# Tuning a minibinder against a MerR-type helix-turn-helix protein

The target was an HTH MerR-type domain-containing protein, possibly just one domain of it, and the starting design was an 84-residue minibinder. All structures and binding effects described here were computed, and none were measured.

Target sequence: MKVNELAKRAGVTAETVRHYAREQLLAPERHPDNGYQLFSDTDLERLHFIQRARKLGFSVAEIREILAHADQGDSPCPLVRDLLASRLPQVRARIAELEALAQRMEHALASWQDMPDGTPDGHSVCRLIESFPDAAPAKETP

Starting binder: GGEDLRRLIELLREFVRIAEDMPELKGFVENFREIAEELEAFPPDREVGDAYREELMDMAQKVVKKVDNPELVRIAREIMEVAA

The binder lay against the target with its helices 2 and 3 and the loop between them. On the target's helical side, Ala14, Glu15, Arg18 and Arg22 met a mix of charged and nonpolar side chains. Nearby, the binder reached target Lys2 and a stretch of strand and loop running from Arg30 to Tyr36.

Each round mutated the best binder so far, called the baseline, and was compared with it.

## Round 1: Glu38Pro and Glu54Ala

Binder Glu38, in helix 2, packed against target Ala14 and formed a salt bridge with Arg18. Binder Glu54, in helix 3, paired with target Arg22. Replacing both was computed to be strongly unfavorable, and no reliable bound structure emerged. Two arginines lost acidic partners, and proline, which lacks a backbone NH, may also have distorted the helix.

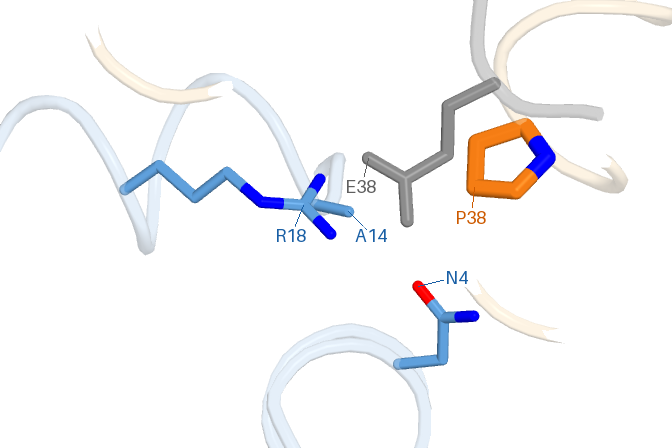
Glu38Pro near target Asn4, Ala14 and Arg18, with the old side chain gray, the new one orange and target residues blue. In every panel, a dashed line is a polar contact in that particular model; a bond that most other predictions lack is treated as absent in the text.

## Round 2: Phe42Trp and Arg46Gln

Both loop residues met target Glu15, Phe42 by packing and Arg46 through a salt bridge. The variant was expected to be a weaker binder, and its placement was uncertain. Glutamine cannot balance the glutamate's charge, and tryptophan may have been too bulky.

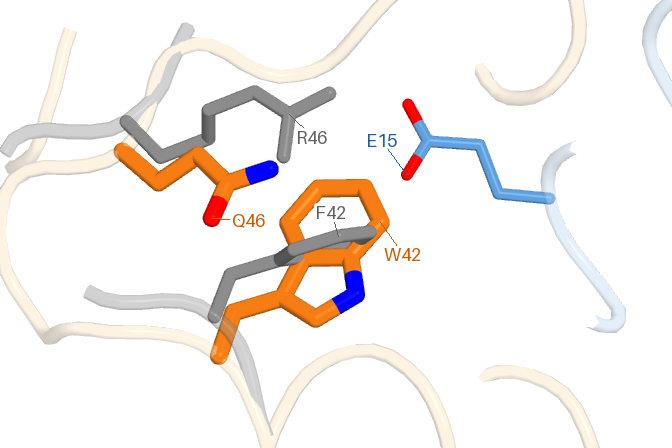
Phe42Trp and Arg46Gln beside target Glu15.

## Round 3: Phe28Gln, Glu34His and Glu38Arg

Along helix 2, Phe28 rested on target Asn34, Glu34 paired with target Lys2, and Glu38 met target Ala14 and Arg18. The calculation strongly disfavored the trio and gave no trustworthy complex. Removing two acids and putting a positive charge near target Arg18 plausibly spoiled the charge match.

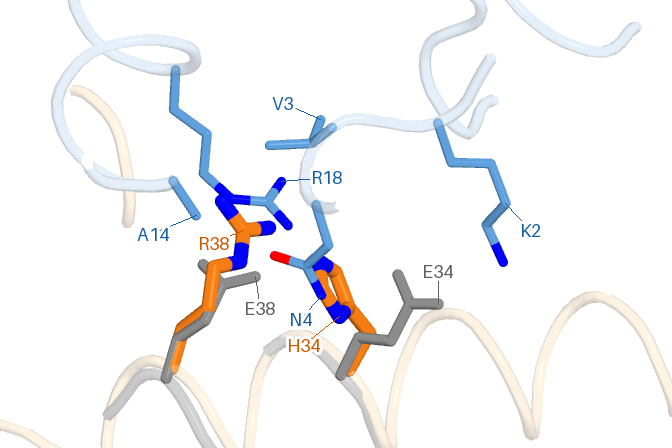
Glu38Arg and Glu34His, overlaid on the baseline pose, near target Lys2, Asn4, Ala14 and Arg18.

## Round 4: Asn31Gly, Glu55Asp and Lys62Phe

Asn31 in helix 2 leaned on target Tyr36. In helix 3, Glu55 bridged target Arg18 and Arg30, while Lys62 lay on target Asn34 and Gly35. This set was computed to be favorable and became the baseline.

Binder Asp55 kept both bridges and added a hydrogen bond to target Gln37, and binder Phe62 extended its packing to target Asp33. Binder Gly31 only grazed target Tyr36, which gained contacts with binder Glu34 and Met59. A closer fit may explain the gain, though no single mutation can be credited.

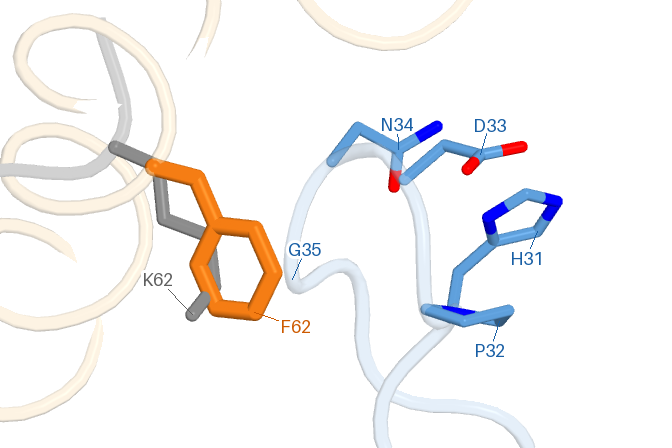
Lys62Phe beside target residues His31 through Gly35.

## Round 5: Asp58Ile and Met59Tyr

In helix 3, Asp58 packed and formed a salt bridge with target Arg30, and Met59 touched target Tyr36. The result was expected to be a stronger binder, so both mutations were carried forward. Binder Ile58 packed on target Arg30 without the bridge, and binder Tyr59 covered target Gly35 as well as Tyr36. Extra packing may have outweighed the lost charge pair, especially as binder Asp55 still served that arginine.

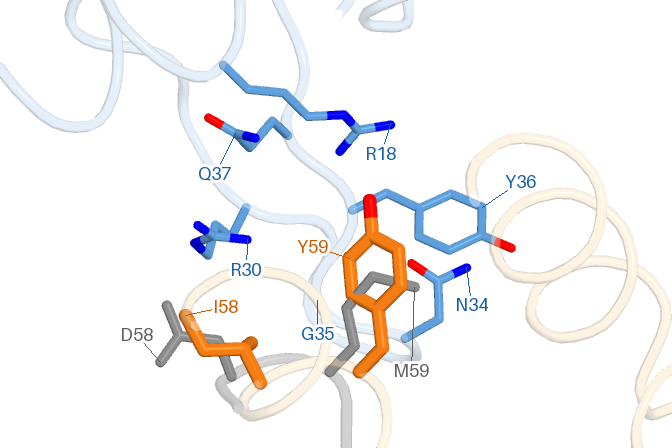
Met59Tyr and Asp58Ile near target Arg30, Gly35 and Tyr36.

## Round 6: Val29Ile, Glu30Arg and Gly31His

In helix 2, Val29 had no steady target contact, Glu30 paired with target Lys2, and Gly31 skimmed target Tyr36. These changes were computed to be strongly unfavorable. The new arginine put like charge beside target Lys2. The histidine packed on target Tyr36, but binder Asp55 and Lys66 lost hydrogen bonds, suggesting that repulsion or added bulk shifted the binder.

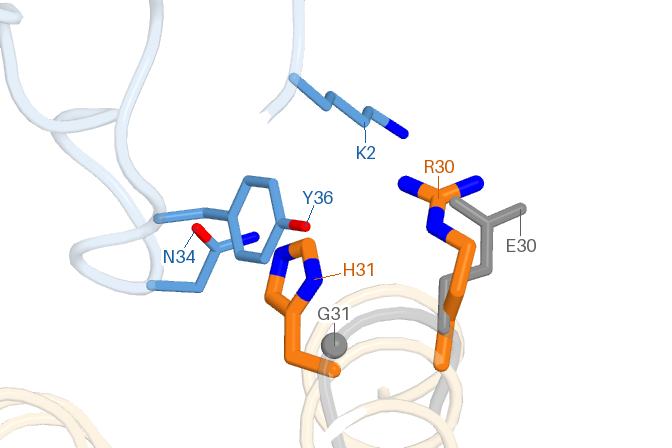
Glu30Arg and Gly31His near target Lys2, Asn34 and Tyr36.

## Round 7: Phe32Lys, Ile35Phe and Tyr52Arg

Phe32 in helix 2 made no lasting target contact, while nearby Ile35 packed on target Arg18. Tyr52 in helix 3 lay against target Glu15 and Arg18. A far weaker binder was expected, with no dependable pose. Target Arg18 may have been crowded or repelled, and lysine at binder position 32 may have unsettled the fold.

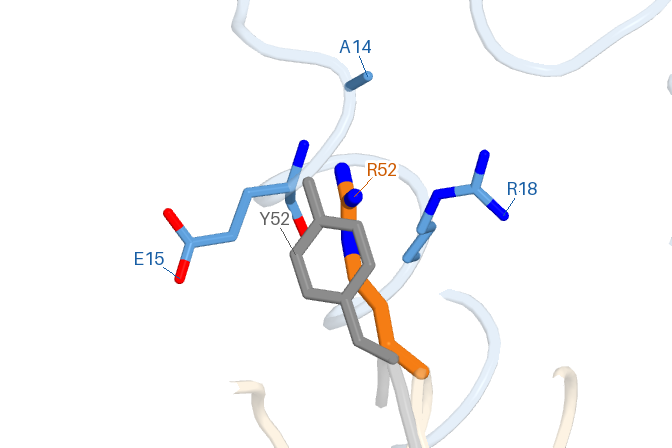
Tyr52Arg, overlaid on the baseline pose, near target Ala14, Glu15 and Arg18.

## Round 8: Phe42Tyr and Asp50Tyr

Loop residue Phe42 packed on target Glu15, and Asp50 in helix 3 paired with target Arg22. The two tyrosines were strongly disfavored by the calculation. Binder Tyr42 hydrogen-bonded to target Glu15, while binder Tyr50 packed on target Arg22, which lost that salt bridge and its contact with binder Ala51. Burying a hydroxyl or adding bulk may have been costly, but the contacts do not fully explain so large a drop.

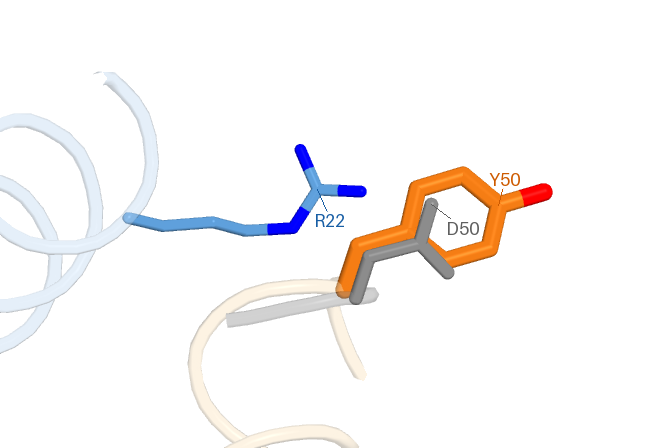
Asp50Tyr beside target Arg22.

## Round 9: Asp55Glu and Tyr59His

Asp55 engaged target Arg18, Arg30 and Gln37, and Tyr59 covered target Gly35 and Tyr36. Predicted binding was essentially unchanged, and the baseline stayed. The glutamate lost its bridge to target Arg18 but kept the other two partners. The histidine preserved the packing and hydrogen-bonded to the backbone of target Asn34, perhaps compensating.

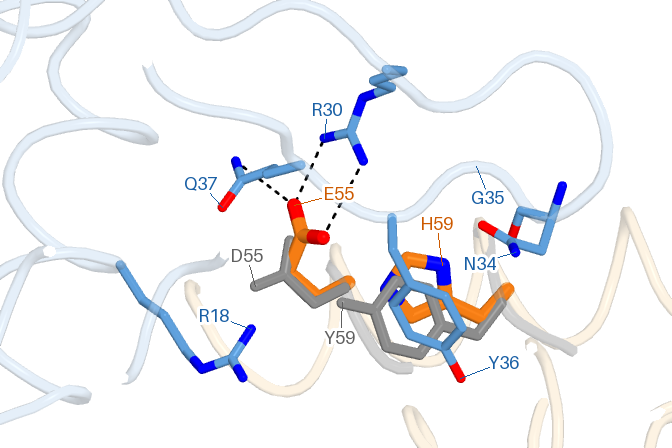
Tyr59His and Asp55Glu near target Arg18, Arg30 and Asn34 through Gln37.

## Round 10: Glu30Met and Asp55Ser

Glu30 formed a salt bridge with target Lys2, and Asp55 linked target Arg18, Arg30 and Gln37. Neutralizing both was computed to be strongly unfavorable. Neither replacement did more than brush those partners. Serine is short and uncharged, so it probably could not stand in for an acid between two arginines.

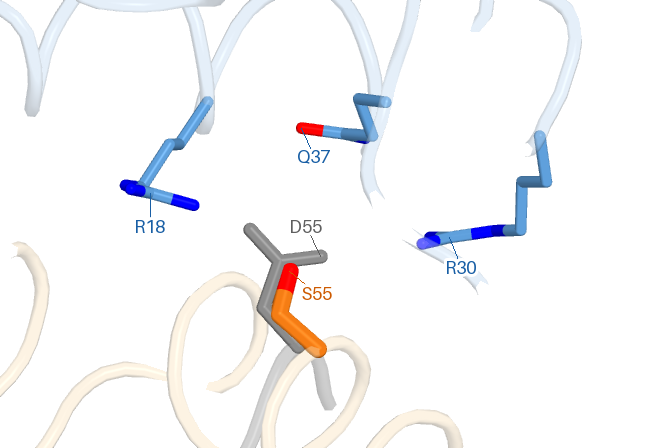
Asp55Ser near target Arg18, Arg30 and Gln37.

## Round 11: Tyr59Met and Phe62Glu

These two rings in helix 3 together covered the target from Asp33 to Tyr36. The calculation was about neutral on replacing them, and the baseline was retained. The methionine touched only target Tyr36, and the glutamate only target Asn34. Packing shrank with no evident cost, suggesting that neither ring was essential.

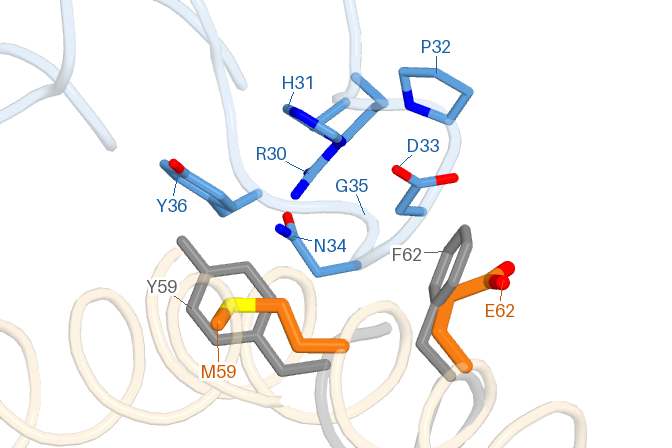
Phe62Glu and Tyr59Met beside target residues Arg30 through Tyr36.

## Round 12: Glu30Trp, Ile35Leu and Tyr59Ile

Glu30 paired with target Lys2, Ile35 rested on target Arg18, and Tyr59 lay over target Gly35 and Tyr36. The variant was expected to bind about as well as the baseline and was not kept. The leucine still packed on target Arg18 and the isoleucine on target Tyr36. The tryptophan scarcely reached target Lys2, though binder Glu34 and Glu38 gained hydrogen bonds to target Asn4. That salt bridge thus seemed dispensable, pointing toward Asp55Ser as the larger problem in round 10.

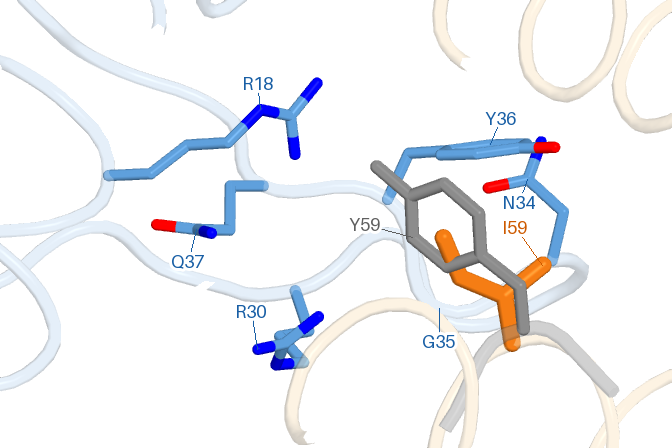
Tyr59Ile near target Arg18, Arg30, Gly35 and Tyr36.

## Round 13: Glu34Asn and Ala51Gly

Glu34 in helix 2 paired with target Lys2, and Ala51 in helix 3 nestled against target Arg18 and Arg22. The calculation disfavored this pair. The asparagine only grazed target Asn4, and the glycine hardly met either arginine. Lost charge pairing, lost packing and a more flexible helix could each have contributed.

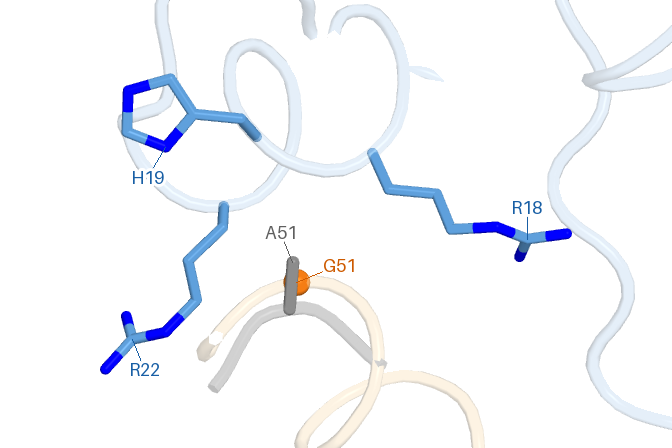
Ala51Gly near target Arg18, His19 and Arg22.

## Round 14: Asp50Glu and Glu54Tyr

Both helix 3 acids formed salt bridges with target Arg22. Changing them was computed to be roughly neutral, leaving the baseline in place. Binder Glu50 made little contact, but binder Tyr54 packed on the arginine, and binder Ala51 moved from target Arg22 to His19. An aromatic ring against arginine may have offset the lost bridges.

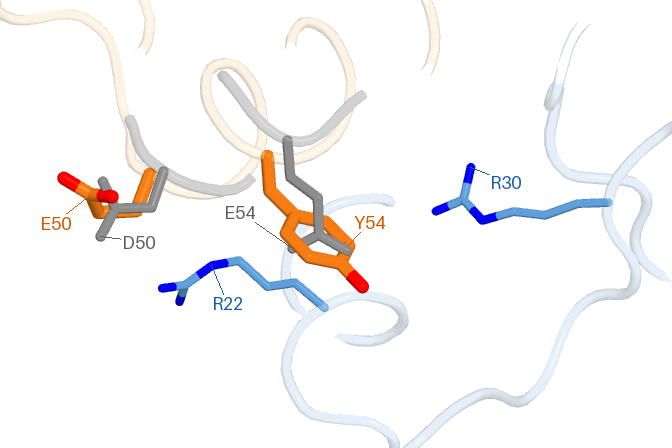
Glu54Tyr and Asp50Glu near target Arg22 and Arg30.

## Round 15: Glu38Asp, Arg46Lys and Lys66Asn

Glu38 met target Ala14 and Arg18, Arg46 paired with target Glu15, and Lys66 in helix 3 held target Asp33 and the backbone of Pro32. A weaker binder was expected from these substitutions. The lysine kept the bridge to target Glu15, but the aspartate seemed too short to reach target Arg18 well. The asparagine bonded only to the backbone of target Asp33, so two lost salt bridges were a likely cause.

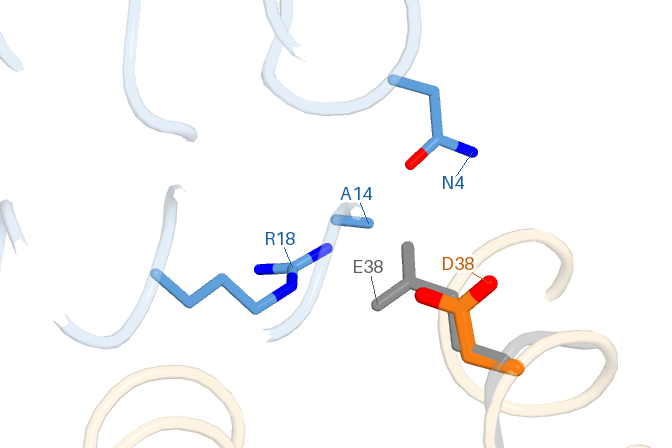
Glu38Asp near target Asn4, Ala14 and Arg18.

## Round 16: Ile35Ala, Asp55Glu and Phe62Met

Ile35 packed on target Arg18, Asp55 engaged target Arg18, Arg30 and Gln37, and Phe62 covered target Asp33 through Gly35. This combination was computed to be unfavorable. The methionine kept the ring's contacts, and the glutamate again bridged only target Arg30, as in the neutral round 9. The alanine lost steady contact altogether, making it the likeliest cause.

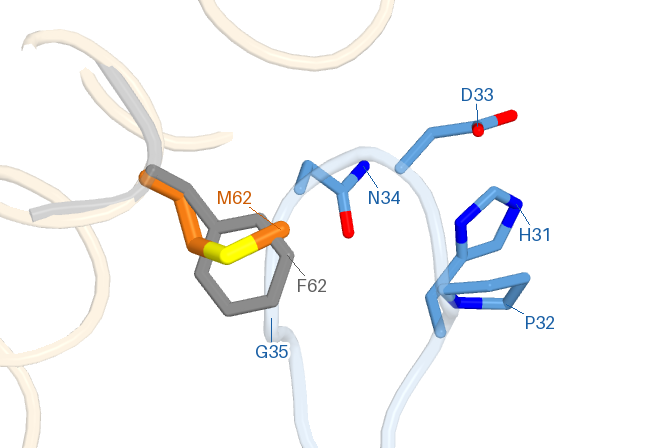
Phe62Met beside target residues His31 through Gly35.

## Round 17: Gly27Asn and Phe28His

In helix 2, Gly27 lightly touched target Asn34 and Tyr36, and Phe28 packed on target Asn34. The calculation favored the pair, which entered the baseline.

Binder Asn27 made backbone hydrogen bonds with both target residues, while binder His28 kept the packing and added a backbone hydrogen bond with target Tyr36. Binder Tyr59 also hydrogen-bonded to target Arg18, and binder Ile58 and Phe62 reached target Gly35 and Pro32, respectively. The polar pair may have helped both helices settle around the target's loop.

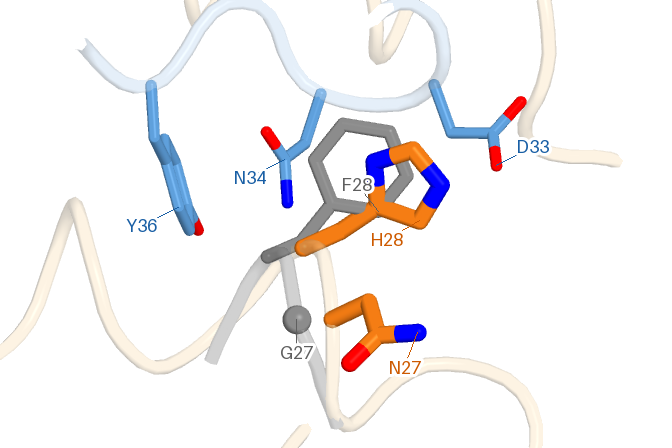
Phe28His and Gly27Asn near target Asp33, Asn34 and Tyr36.

## Round 18: Glu54Ile and Tyr59Trp

Glu54 now bridged target Arg22 and Arg30, while Tyr59 contacted target Arg18, Gly35 and Tyr36. The variant was expected to be a much weaker binder and could not be placed reliably. Isoleucine offers arginine neither a charge nor a ring, and tryptophan may have overfilled a site that had accepted smaller residues.

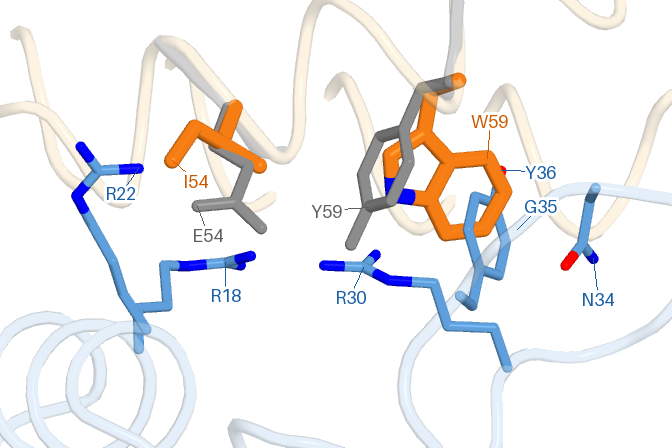
Tyr59Trp and Glu54Ile, overlaid on the baseline pose, near target Arg18, Arg22, Arg30, Gly35 and Tyr36.

## Round 19: Asp50Glu and Glu54Tyr

The round 14 mutations were applied to the newer baseline, where Asp50 paired with target Arg22 and Glu54 with target Arg22 and Arg30. Computed binding barely moved, and they were not adopted. Binder Tyr54 again packed on target Arg22, which binder Glu50 hardly reached. Gains elsewhere, including a hydrogen bond from binder Tyr59 to target Gln37, apparently balanced the losses.

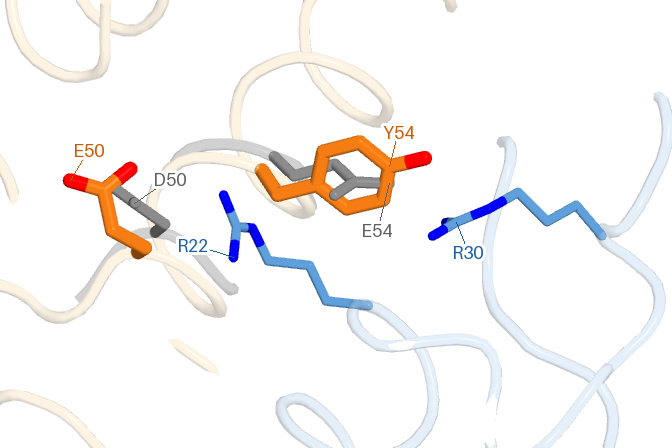
Glu54Tyr and Asp50Glu beside target Arg22 and Arg30.

## What the target wants from a binder

The best design came from round 17 and carried Gly27Asn, Phe28His, Asn31Gly, Glu55Asp, Asp58Ile, Met59Tyr and Lys62Phe. It was expected to be a far stronger binder than the start, with a confidently modelled interface.

Final binder: GGEDLRRLIELLREFVRIAEDMPELKNHVEGFREIAEELEAFPPDREVGDAYREDLMIYAQFVVKKVDNPELVRIAREIMEVAA

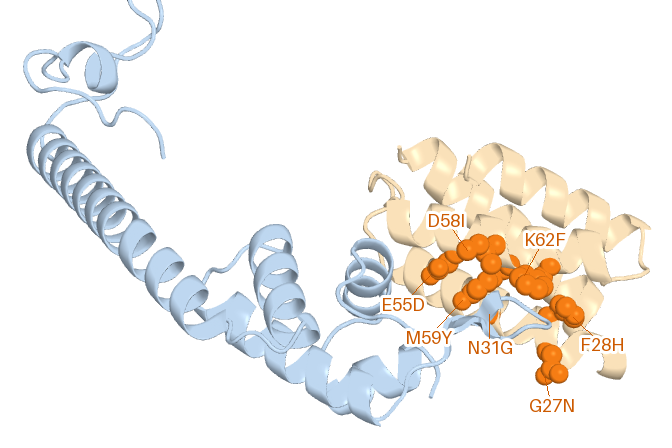
The final complex, with the target pale blue, the binder pale orange and side chains that differ from the start as orange spheres.

Because mutations came in groups, preferences at single positions remain inferences. The predictions favor surrounding target Arg18 and Arg30 with acids and close packing: glutamate at binder position 38, aspartate or glutamate at 55, isoleucine or leucine at 35, alanine at 51 and tyrosine at 52. For target Arg22 they favor an acid at binder position 50 and glutamate or tyrosine at 54. Binder Phe42 and Arg46 suit target Glu15, and acids suit target Lys2, although binder Glu30 was replaceable.

Around the target's Pro32 to Tyr36 stretch, the predictions favor Asn27, His28 and Gly31 on binder helix 2, with Ile58, Tyr59, Phe62 and Lys66 on helix 3. Binder positions 59 and 62 tolerated several alternatives. The calculations argue against positive charge facing target Lys2 or Arg18, shortening or removing the acid at binder position 38, neutralizing 55, shrinking 35 or 51, and probably adding bulk at 42 or tryptophan at 59.